Q: The target is a PilZ domain-containing protein from Paenibacillaceae, with the sequence: MINTRRTEPFRYSLNPPIAASLEIVSIDGQALPLKPAQIELIDISKSGCRVRTELNLHASSHVIRVLLHVRLSDENRTFSGEIRWQRELEPPNHHYGLHLELNDEEKEALNVELRGMAASRRIIVK

The starting minibinder is: MRRRRDEDQLEVLLNAFLFVLAQQVPRLSEEEVRREVNSFVRAVRRSYPRIRISRPIPPRKIRRVIRILRRLARRGYDEELLEELRAIFFRRQ

Computed backbone of the complex, before any changes:
Amino acid sequence: MINTRRTEPFRYSLNPPIAASLEIVSIDGQALPLKPAQIELIDISKSGCRVRTELNLHASSHVIRVLLHVRLSDENRTFSGEIRWQRELEPPNHHYGLHLELNDEEKEALNVELRGMAASRRIIVK
Amino acid sequence: MRRRRDEDQLEVLLNAFLFVLAQQVPRLSEEEVRREVNSFVRAVRRSYPRIRISRPIPPRKIRRVIRILRRLARRGYDEELLEELRAIFFRRQ
């Protein structure tokens, strides 16, 4: 058996999805004053997440940097990140895979919060 | 040419702006919508000086913008409505 699962962080499916906001910081290095879009957080790990929105960002053609603003349980968090992929699922919805830029302390804090949420049956470990 | 790449980027940014604005329209006055639109237009003109985009939107056009934004809010993300809105911002109608 290959040990790839032992090196991957746990990914938590959120049921129901959590309302969050996604701030578009830049597209290909170009920034404009955009207000955050309201989106849904579908799953999350210490290194990445998946969000759902009707907004089409054409992420296969652009480098898109973002801020994710979310309250997972009791504290508002802001994560800096970059869109890694886009998948069209049931038009007009799109799913976006985000890479989250977290240092080790931030990753551990996130893991602690996610474990607490799993204990309260708000999320499902996959 | 840089202009074509800039137009592709701006289309994505304008669509995002318009979709987010549509979600806010029920809570905004006509004057607040006009200020948001014109602030964005000024930022676009500064960032994309070679692209022809509208000067500040006059009151008559803002009412049309609001009507389309309300339709967009009801339908969700709709490419035809977004194209209609974008036509108001570009100088070719």
């Amino acid at each position: 058996m290959i040990n790839t699962r032992r090196t991957e962080p746990f990914r938590y499916s959120l049921n129901p999805p959590i309302a969050a906001s996604l701030e578009i910081v830049s597209i290909d290095g170009q920034a404009l004053p955009l207000k955050p879009a309201q989106i849904e957080l579908i799953d999350i790990s210490k290194s990445g997440c998946r969000v759902r929105t009707e907004l089409n960002l054409h992420a296969s053609s652009h480098v898109i940097r973002v801020l994710l603003h979310v309250r997972l349980s009791d504290e508002n968090r802001t994560f800096s990140g970059e869109i890694r992929w886009q998948r069209e699922l049931e038009p007009p919805n799109h799913h976006y895979g985000l890479h989250l830029e977290l240092n080790d302390e931030e990753k551990e804090a996130l893991n602690v919060e996610l474990r607490g949420m799993a204990a309260s049956r708000r999320i499902i470990v996959k | 040419m840089r202009r074509r790449r800039d137009e592709d980027q701006l289309e994505v940014l304008l669509n995002a702006f318009l979709f987010v604005l549509a979600q806010q329209v029920p809570r905004l006055s006509e004057e607040e919508v006009r200020r948001e639109v014109n602030s964005f237009v000024r930022a676009v003109r500064r960032s994309y000086p070679r692209i022809r985009i509208s000067r500040p939107i006059p009151p008559r056009k803002i009412r049309r913008v609001i009507r389309i934004l309300r339709r967009l809010a009801r339908r969700g993300y709709d490419e035809e409505l977004l194209e209609e809105l974008r036509a108001i911002f570009f100088r070719r109608q």

A: All structures and binding effects discussed here are computed predictions, not measurements.

Q: How does the binder fare with Arg5Lys + Leu10Phe + Ser47Val + Tyr48His?

A: The calculation strongly disfavors this mutant, so the starting design remains the incumbent, the best so far. On the binder's first helix, position 5 loses its salt bridge to target Asp28, and Phe10 finds no lasting partner. Val47, on the second helix, gains contact with target Gln30 and Leu32, but His48 in the following loop lets go of Gln30. No single substitution can be blamed.

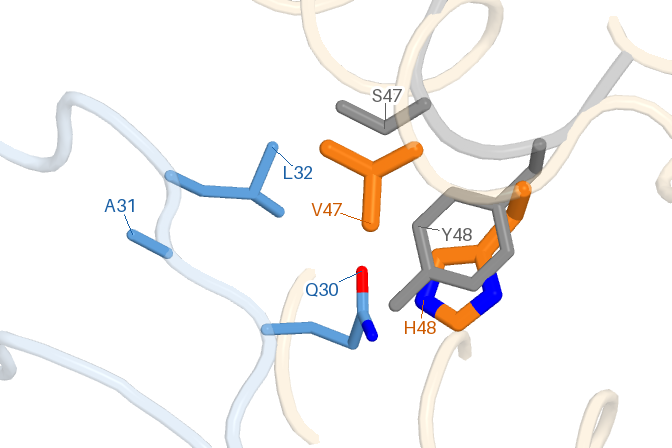
Ser47Val and Tyr48His beside target Gln30, Ala31 and Leu32, with old side chains gray, new ones orange and target residues blue. Here and below, any dashes link polar atoms that lie close in one sampled model; only those that persist from model to model count as bonds in the text.

Q: What about Arg5Tyr + Tyr77Asn?

A: It is expected to hurt badly, and no reliable binding arrangement emerges. Tyrosine cannot reproduce Arg5's charge pairing with target Asp28. The binder's loop residue Tyr77 lies against target Glu54, Leu55 and Asn56, a surface that the smaller asparagine would probably cover poorly.

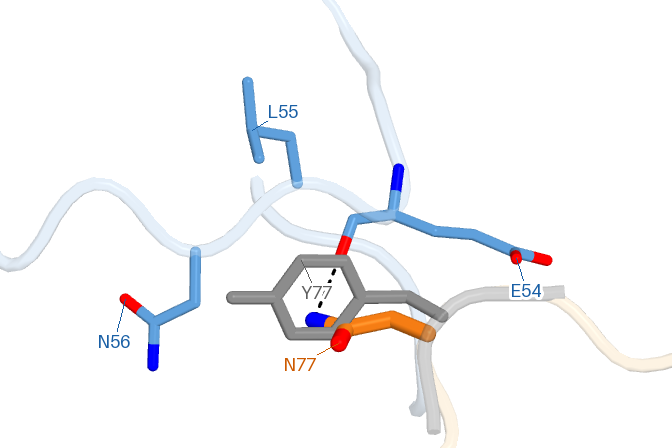
Tyr77Asn with target Glu54, Leu55 and Asn56.

Q: And Asn15Ile + Gln24Phe + Ser47Arg + Tyr77Arg?

A: This is predicted to be highly deleterious, and the binder cannot be placed with confidence. In the incumbent, Asn15, Gln24 and Ser47 only graze the target, whereas Tyr77 both packs and hydrogen-bonds. Losing its ring is a plausible cause, though the other substitutions may contribute.

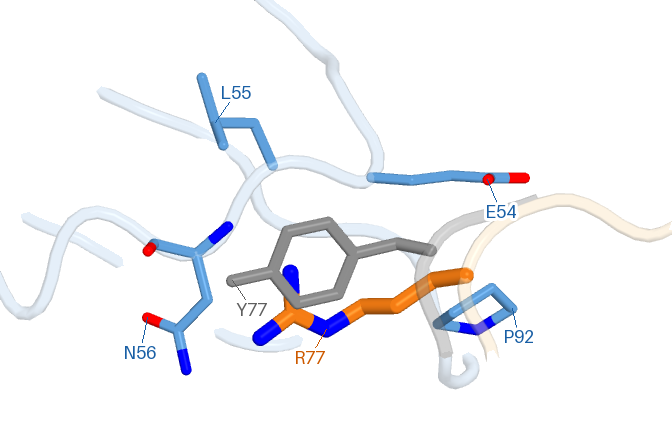
Tyr77Arg, laid onto the incumbent's pose, near target Glu54, Leu55 and Asn56.

Q: What does Val12Ile + Leu13Tyr do?

A: The modelled interface improves, and this mutant becomes the incumbent. Both residues are on the first helix. Ile12 keeps valine's contacts with target Ile27, Leu57 and His58 and adds His62. Tyr13 extends beyond leucine's partners, target Ile27 and Leu32, to Ile24, Gln30, Ala31 and Leu34, and hydrogen-bonds to the target backbone. The larger side chains seem to fill this mostly nonpolar surface better, although their shares cannot be separated.

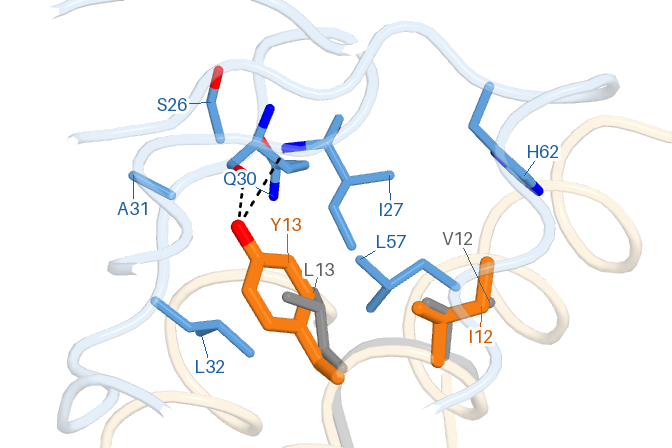
Leu13Tyr and Val12Ile among target Ile27, Gln30, Leu32, Leu57 and His62.

Q: On that background, what comes of Gln9Ile + Glu11Asn + Tyr48Phe + Pro56Gly?

A: The set is expected to enhance affinity, and all four are carried into the new incumbent. Position 9, on the first helix, trades a hydrogen bond with target Asp28 for packing against Ile27, Asp28 and Gln30. Phe48 touches target Gln30 and Leu32 as tyrosine did, while binder positions 11 and 56 have no persistent contact before or after. Ile9 is thus the likeliest contributor, though it is not isolated.

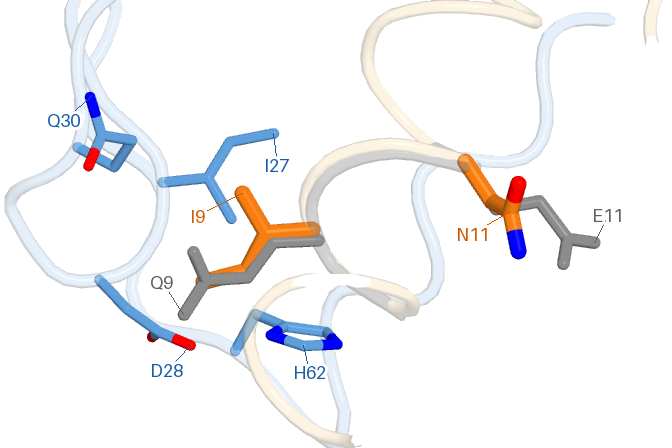
Gln9Ile and Glu11Asn with target Ile27, Asp28, Gln30 and His62.

Q: How does Ile9His + Tyr13Leu compare?

A: The modelled interface deteriorates sharply. His9 hydrogen-bonds to target Asp28 and His62 but gives up Gln30. Leu13 holds target Ile27, Leu32 and Leu34, while losing Ile24 and tyrosine's bonds to the backbone. The new polar contacts evidently do not make up for the combined losses.

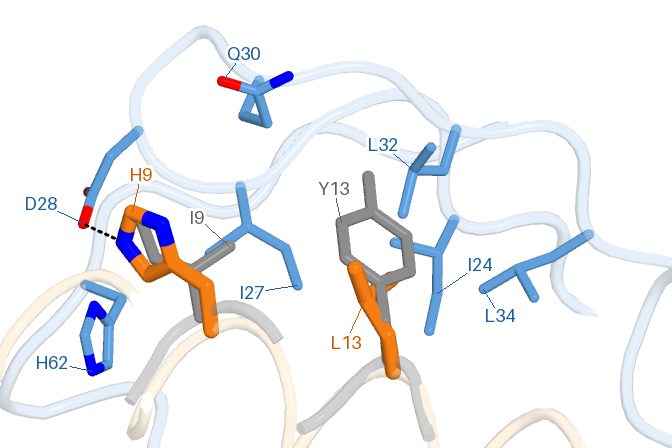
Tyr13Leu and Ile9His near target Ile24, Ile27, Asp28, Leu32 and His62.

Q: What is the outlook for Ile9Gln + Phe40Lys?

A: It is expected to reduce affinity greatly. Gln9 bonds to the backbone of target Ile27 but no longer packs against Asp28 or Gln30. On the second helix, Lys40 exchanges phenylalanine's contact with target Leu32 for a hydrogen bond to the Pro33 backbone. Binder Phe17, Ala43 and Phe48 also lose contacts along target Leu32 to Leu34, suggesting that this greasy loop needs nonpolar cover.

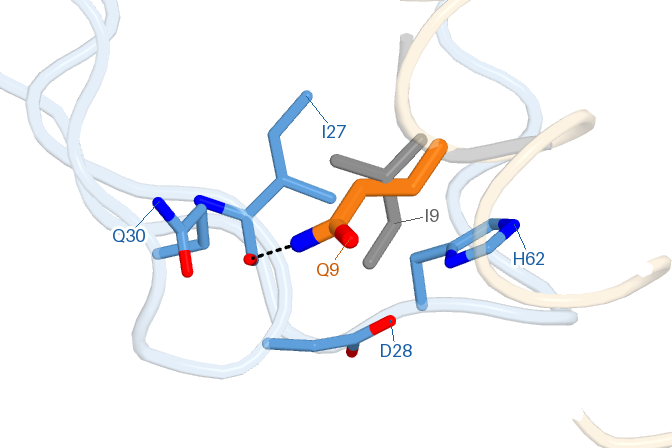
Ile9Gln with target Ile27, Asp28, Gln30 and His62.

Q: And Ile9Leu + Ile12Ala?

A: The calculation disfavors it. Leu9 retains target Ile27 and Gln30 but not Asp28. Ala12 hardly reaches target Ile27, Leu57 and His62 and loses His58. A lone methyl group probably underfills the space that isoleucine occupies.

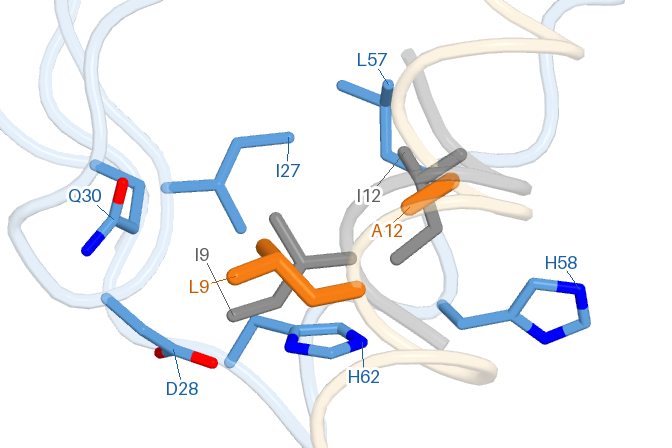
Ile9Leu and Ile12Ala with target Ile27, Asp28, Leu57, His58 and His62.

Q: What happens with Asp8Tyr + Tyr13Asp + Phe19Leu + Gln23Glu?

A: A severely deleterious effect is predicted, with no trustworthy model of the complex. Binder Asp8 and Gln23 have only marginal contacts to lose, but Phe19 rests on target Leu55. Aspartate at 13 would also put a short, charged group among target Ile24, Ile27, Leu32 and Leu34, where shedding its water should be costly. That is a reasonable suspect among the four.

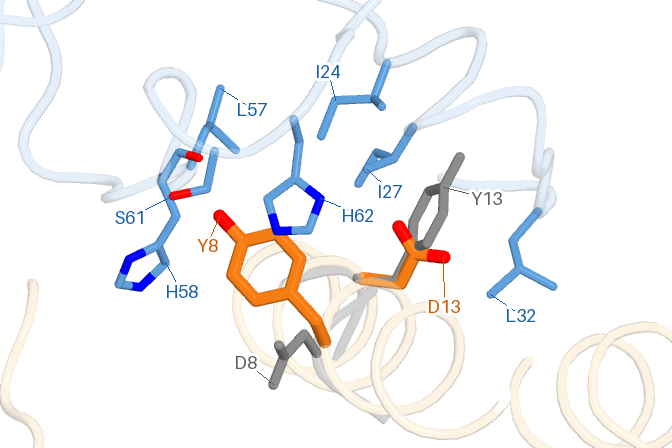
Tyr13Asp and Asp8Tyr, laid onto the incumbent's pose, near target Ile24, Ile27, Leu32 and His62.

Q: Does Ala43Pro + Phe48Tyr make a difference?

A: It is predicted to be neutral, so the incumbent stays. Pro43, in the second helix, meets target Pro33 just as alanine does. Tyr48 preserves the packing on target Gln30 and Leu32 and adds a hydrogen bond to Gln30. Either aromatic ring appears to serve.

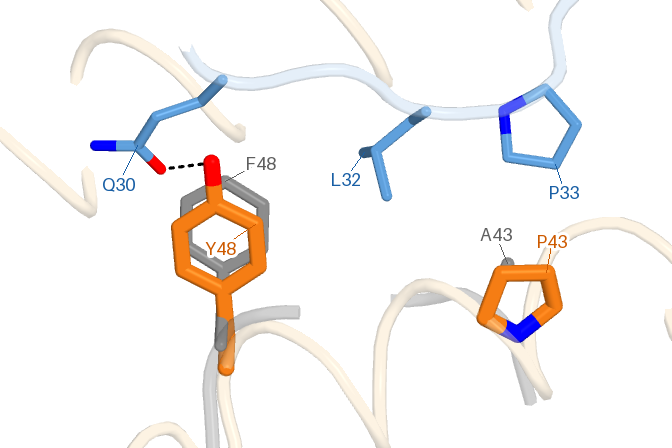
Phe48Tyr and Ala43Pro beside target Gln30, Leu32 and Pro33.

Q: What about Asp8His + Tyr13Val?

A: This pair is expected to hurt. His8 loses aspartate's faint contact with target His62. Val13 reaches only target Leu32 and Leu34, giving up Ile24, Ile27 and the backbone hydrogen bonds, and binder Ile9, Ile12 and Phe17 each lose a partner. Valine seems too short to span the patch.

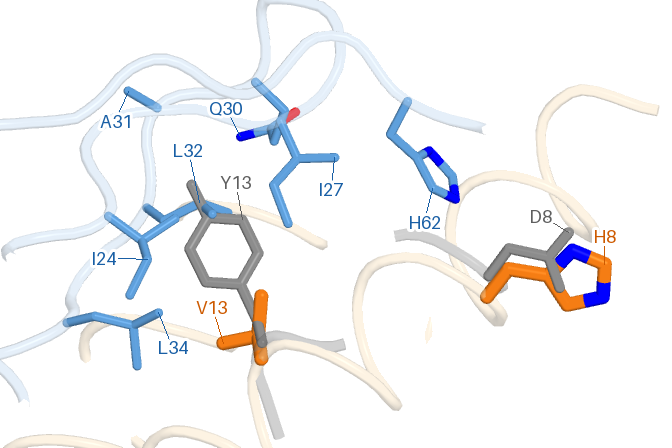
Tyr13Val and Asp8His with target Ile24, Ile27, Leu32, Leu34 and His62.

Q: How is Arg5Lys + Ser47Thr judged?

A: The modelled interface is about as good as the incumbent's, and neither substitution is kept. Lys5 still touches target Asp28, but without arginine's salt bridge or its hydrogen bond to the Ser61 backbone. Thr47 gains packing on target Leu32. Either these effects offset each other or both are small, so Arg5Lys alone may not explain the first mutant's setback.

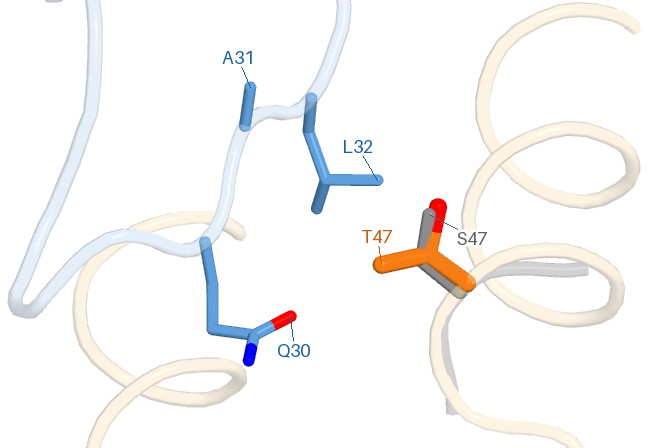
Ser47Thr next to target Gln30, Ala31 and Leu32.

Q: And Ile9His + Phe48Tyr?

A: Affinity is expected to fall. His9 hydrogen-bonds to target Asp28, but both it and Tyr48 lose target Gln30, and binder Tyr13 slips off target Ile24. Since Tyr48 is tolerated alongside Pro43, histidine at 9 is the more probable cause.

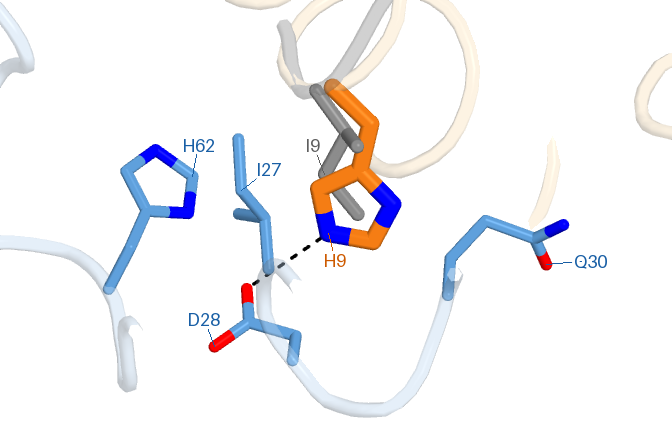
Ile9His with target Ile27, Asp28, Gln30 and His62.

Q: What follows from Ile12Gly + Ala16Leu + Glu36Asp + Phe48His?

A: The calculation weighs heavily against it and yields no dependable pose. Gly12 removes a well-packed side chain and may loosen the first helix, while Leu16 could crowd target Leu55. Asp36 shortens the second helix's salt-bridge partner for target Lys35, and His48 puts a more polar ring by target Leu32. Any of these might matter.

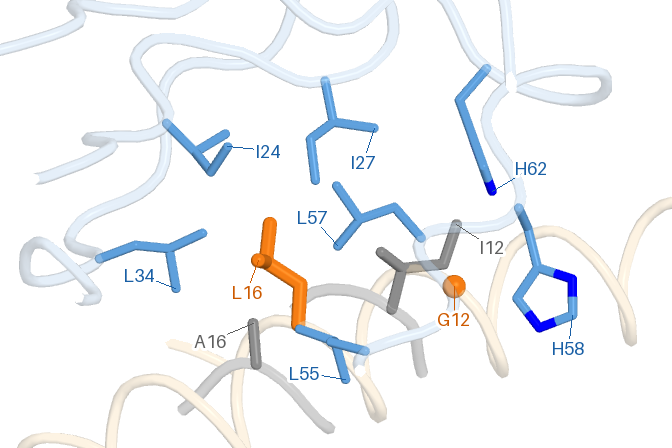
Ala16Leu and Ile12Gly near target Ile27, Leu34, Leu55, Leu57 and His58.

Q: What does Ile12Leu + Tyr13Leu give?

A: The prediction is essentially neutral, and the incumbent stands. Leu12 keeps all of isoleucine's partners. Leu13 touches only target Ile27 and Leu32, with no backbone hydrogen bonds, while binder Phe40 picks up target Leu34. Tyrosine's extra contacts are therefore dispensable in this setting, which casts further suspicion on His9 in the earlier Ile9His + Tyr13Leu mutant.

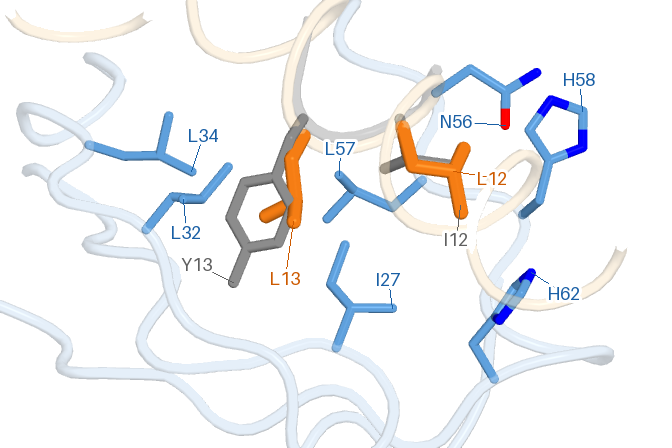
Tyr13Leu and Ile12Leu with target Ile27, Leu32, Leu34, Leu57 and His62.

Q: How about Ile9Gln + Ile12Val?

A: Restoring these two starting residues is expected to hurt considerably. Val12 has the same target partners as isoleucine. Gln9 touches target Ile27 and Gln30 and bonds to the Ile27 backbone, but leaves Asp28. These modest contact changes do not explain so large a drop, although it fits the poor predictions for other mutants with a polar residue replacing Ile9.

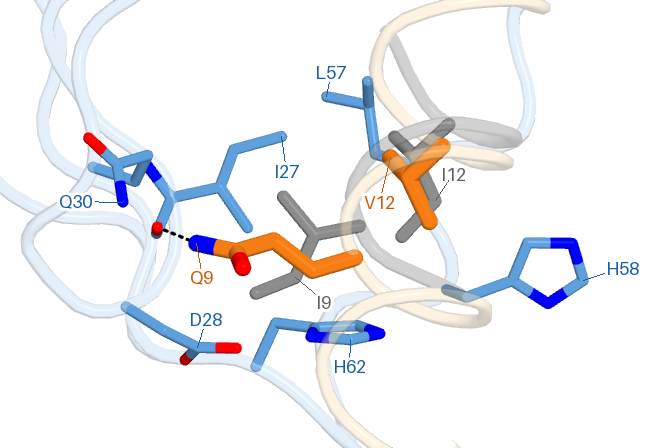
Ile12Val and Ile9Gln with target Ile27, Asp28, Gln30, Leu57 and His62.

Q: What is predicted for Tyr13Lys + Asn15Gly?

A: The modelled interface deteriorates. Lys13 lies along target Ile27, Leu32 and Leu34 and bonds to the Gln30 backbone, but misses Ile24. Gly15 skims target Leu55 much as asparagine does. A charge near this nonpolar patch, or a glycine weakening the helix, could account for the decline.

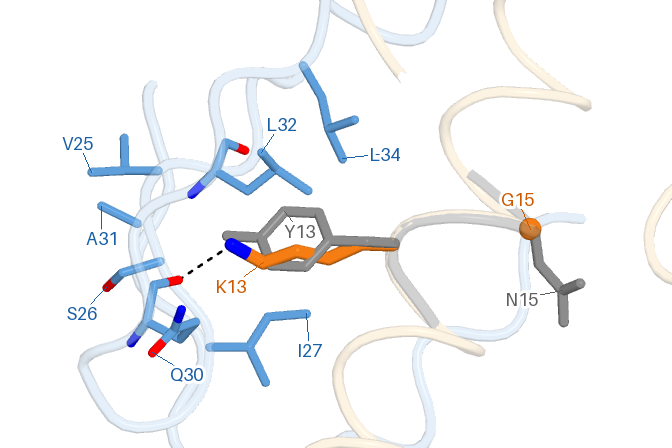
Tyr13Lys and Asn15Gly near target Ile27, Gln30, Leu32 and Leu34.

Q: And Asn15Phe + Phe17Tyr + Gln24His + Phe48Ile?

A: This combination is predicted to be deleterious. Phe15 and His24 form no stable contacts, and Tyr17 meets target Leu34 as phenylalanine does. Ile48 keeps target Gln30 but loses Leu32, as does binder Phe40. Exposing that leucine may be the cost.

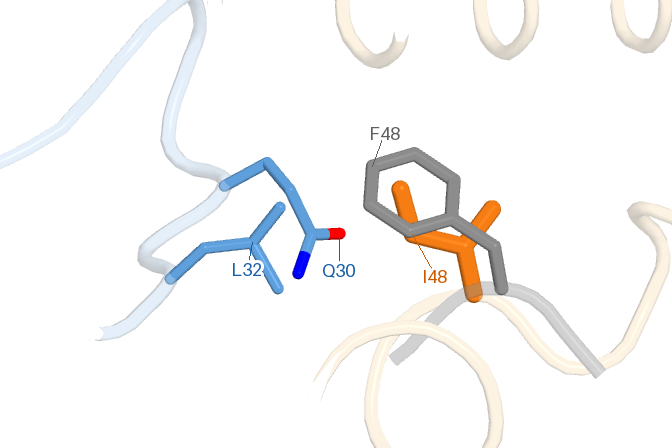
Phe48Ile beside target Gln30 and Leu32.

Q: Which design comes out best overall?

A: The incumbent carrying Gln9Ile + Glu11Asn + Val12Ile + Leu13Tyr + Tyr48Phe + Pro56Gly. The calculation favors it far above the start and models its interface confidently. Its sequence is: MRRRRDEDILNIYLNAFLFVLAQQVPRLSEEEVRREVNSFVRAVRRSFPRIRISRGIPPRKIRRVIRILRRLARRGYDEELLEELRAIFFRRQ

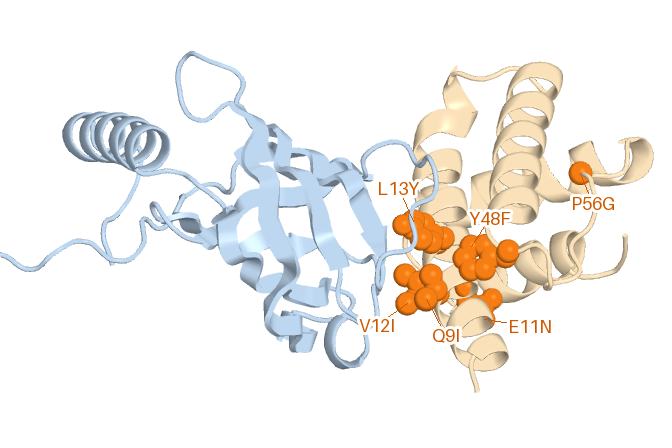
The final complex, with the target pale blue, the binder pale orange and side chains that differ from the start as orange spheres.

Q: What does this target want from a binder?

A: The predictions favor broad nonpolar coverage, led by the binder's first helix. They prefer isoleucine at 9, against target Ile27, Asp28 and Gln30, and isoleucine or leucine at 12, against target Ile27, Leu57, His58 and His62. Position 13 suits a large, uncharged side chain reaching target Ile27 and Leu32: tyrosine, or leucine when paired with Leu12.

Around these, the favored design covers target Leu32 and Leu34 with Phe17, Phe40, Val44 and an aromatic residue at 48, where phenylalanine and tyrosine both appear acceptable. Binder Ala16, Phe19 and Tyr77 meet target Leu55. Salt bridges join binder Arg5 to target Asp28 and binder Glu36 to target Lys35, though the former seems negotiable.

The predictions argue against glutamine or histidine at 9, tiny residues at 12, short or charged ones at 13, lysine at 40, histidine or isoleucine at 48, and replacing Tyr77. Each of these inferences rests on combined substitutions, but the pattern recurs: in these models, an added hydrogen bond rarely repays lost packing.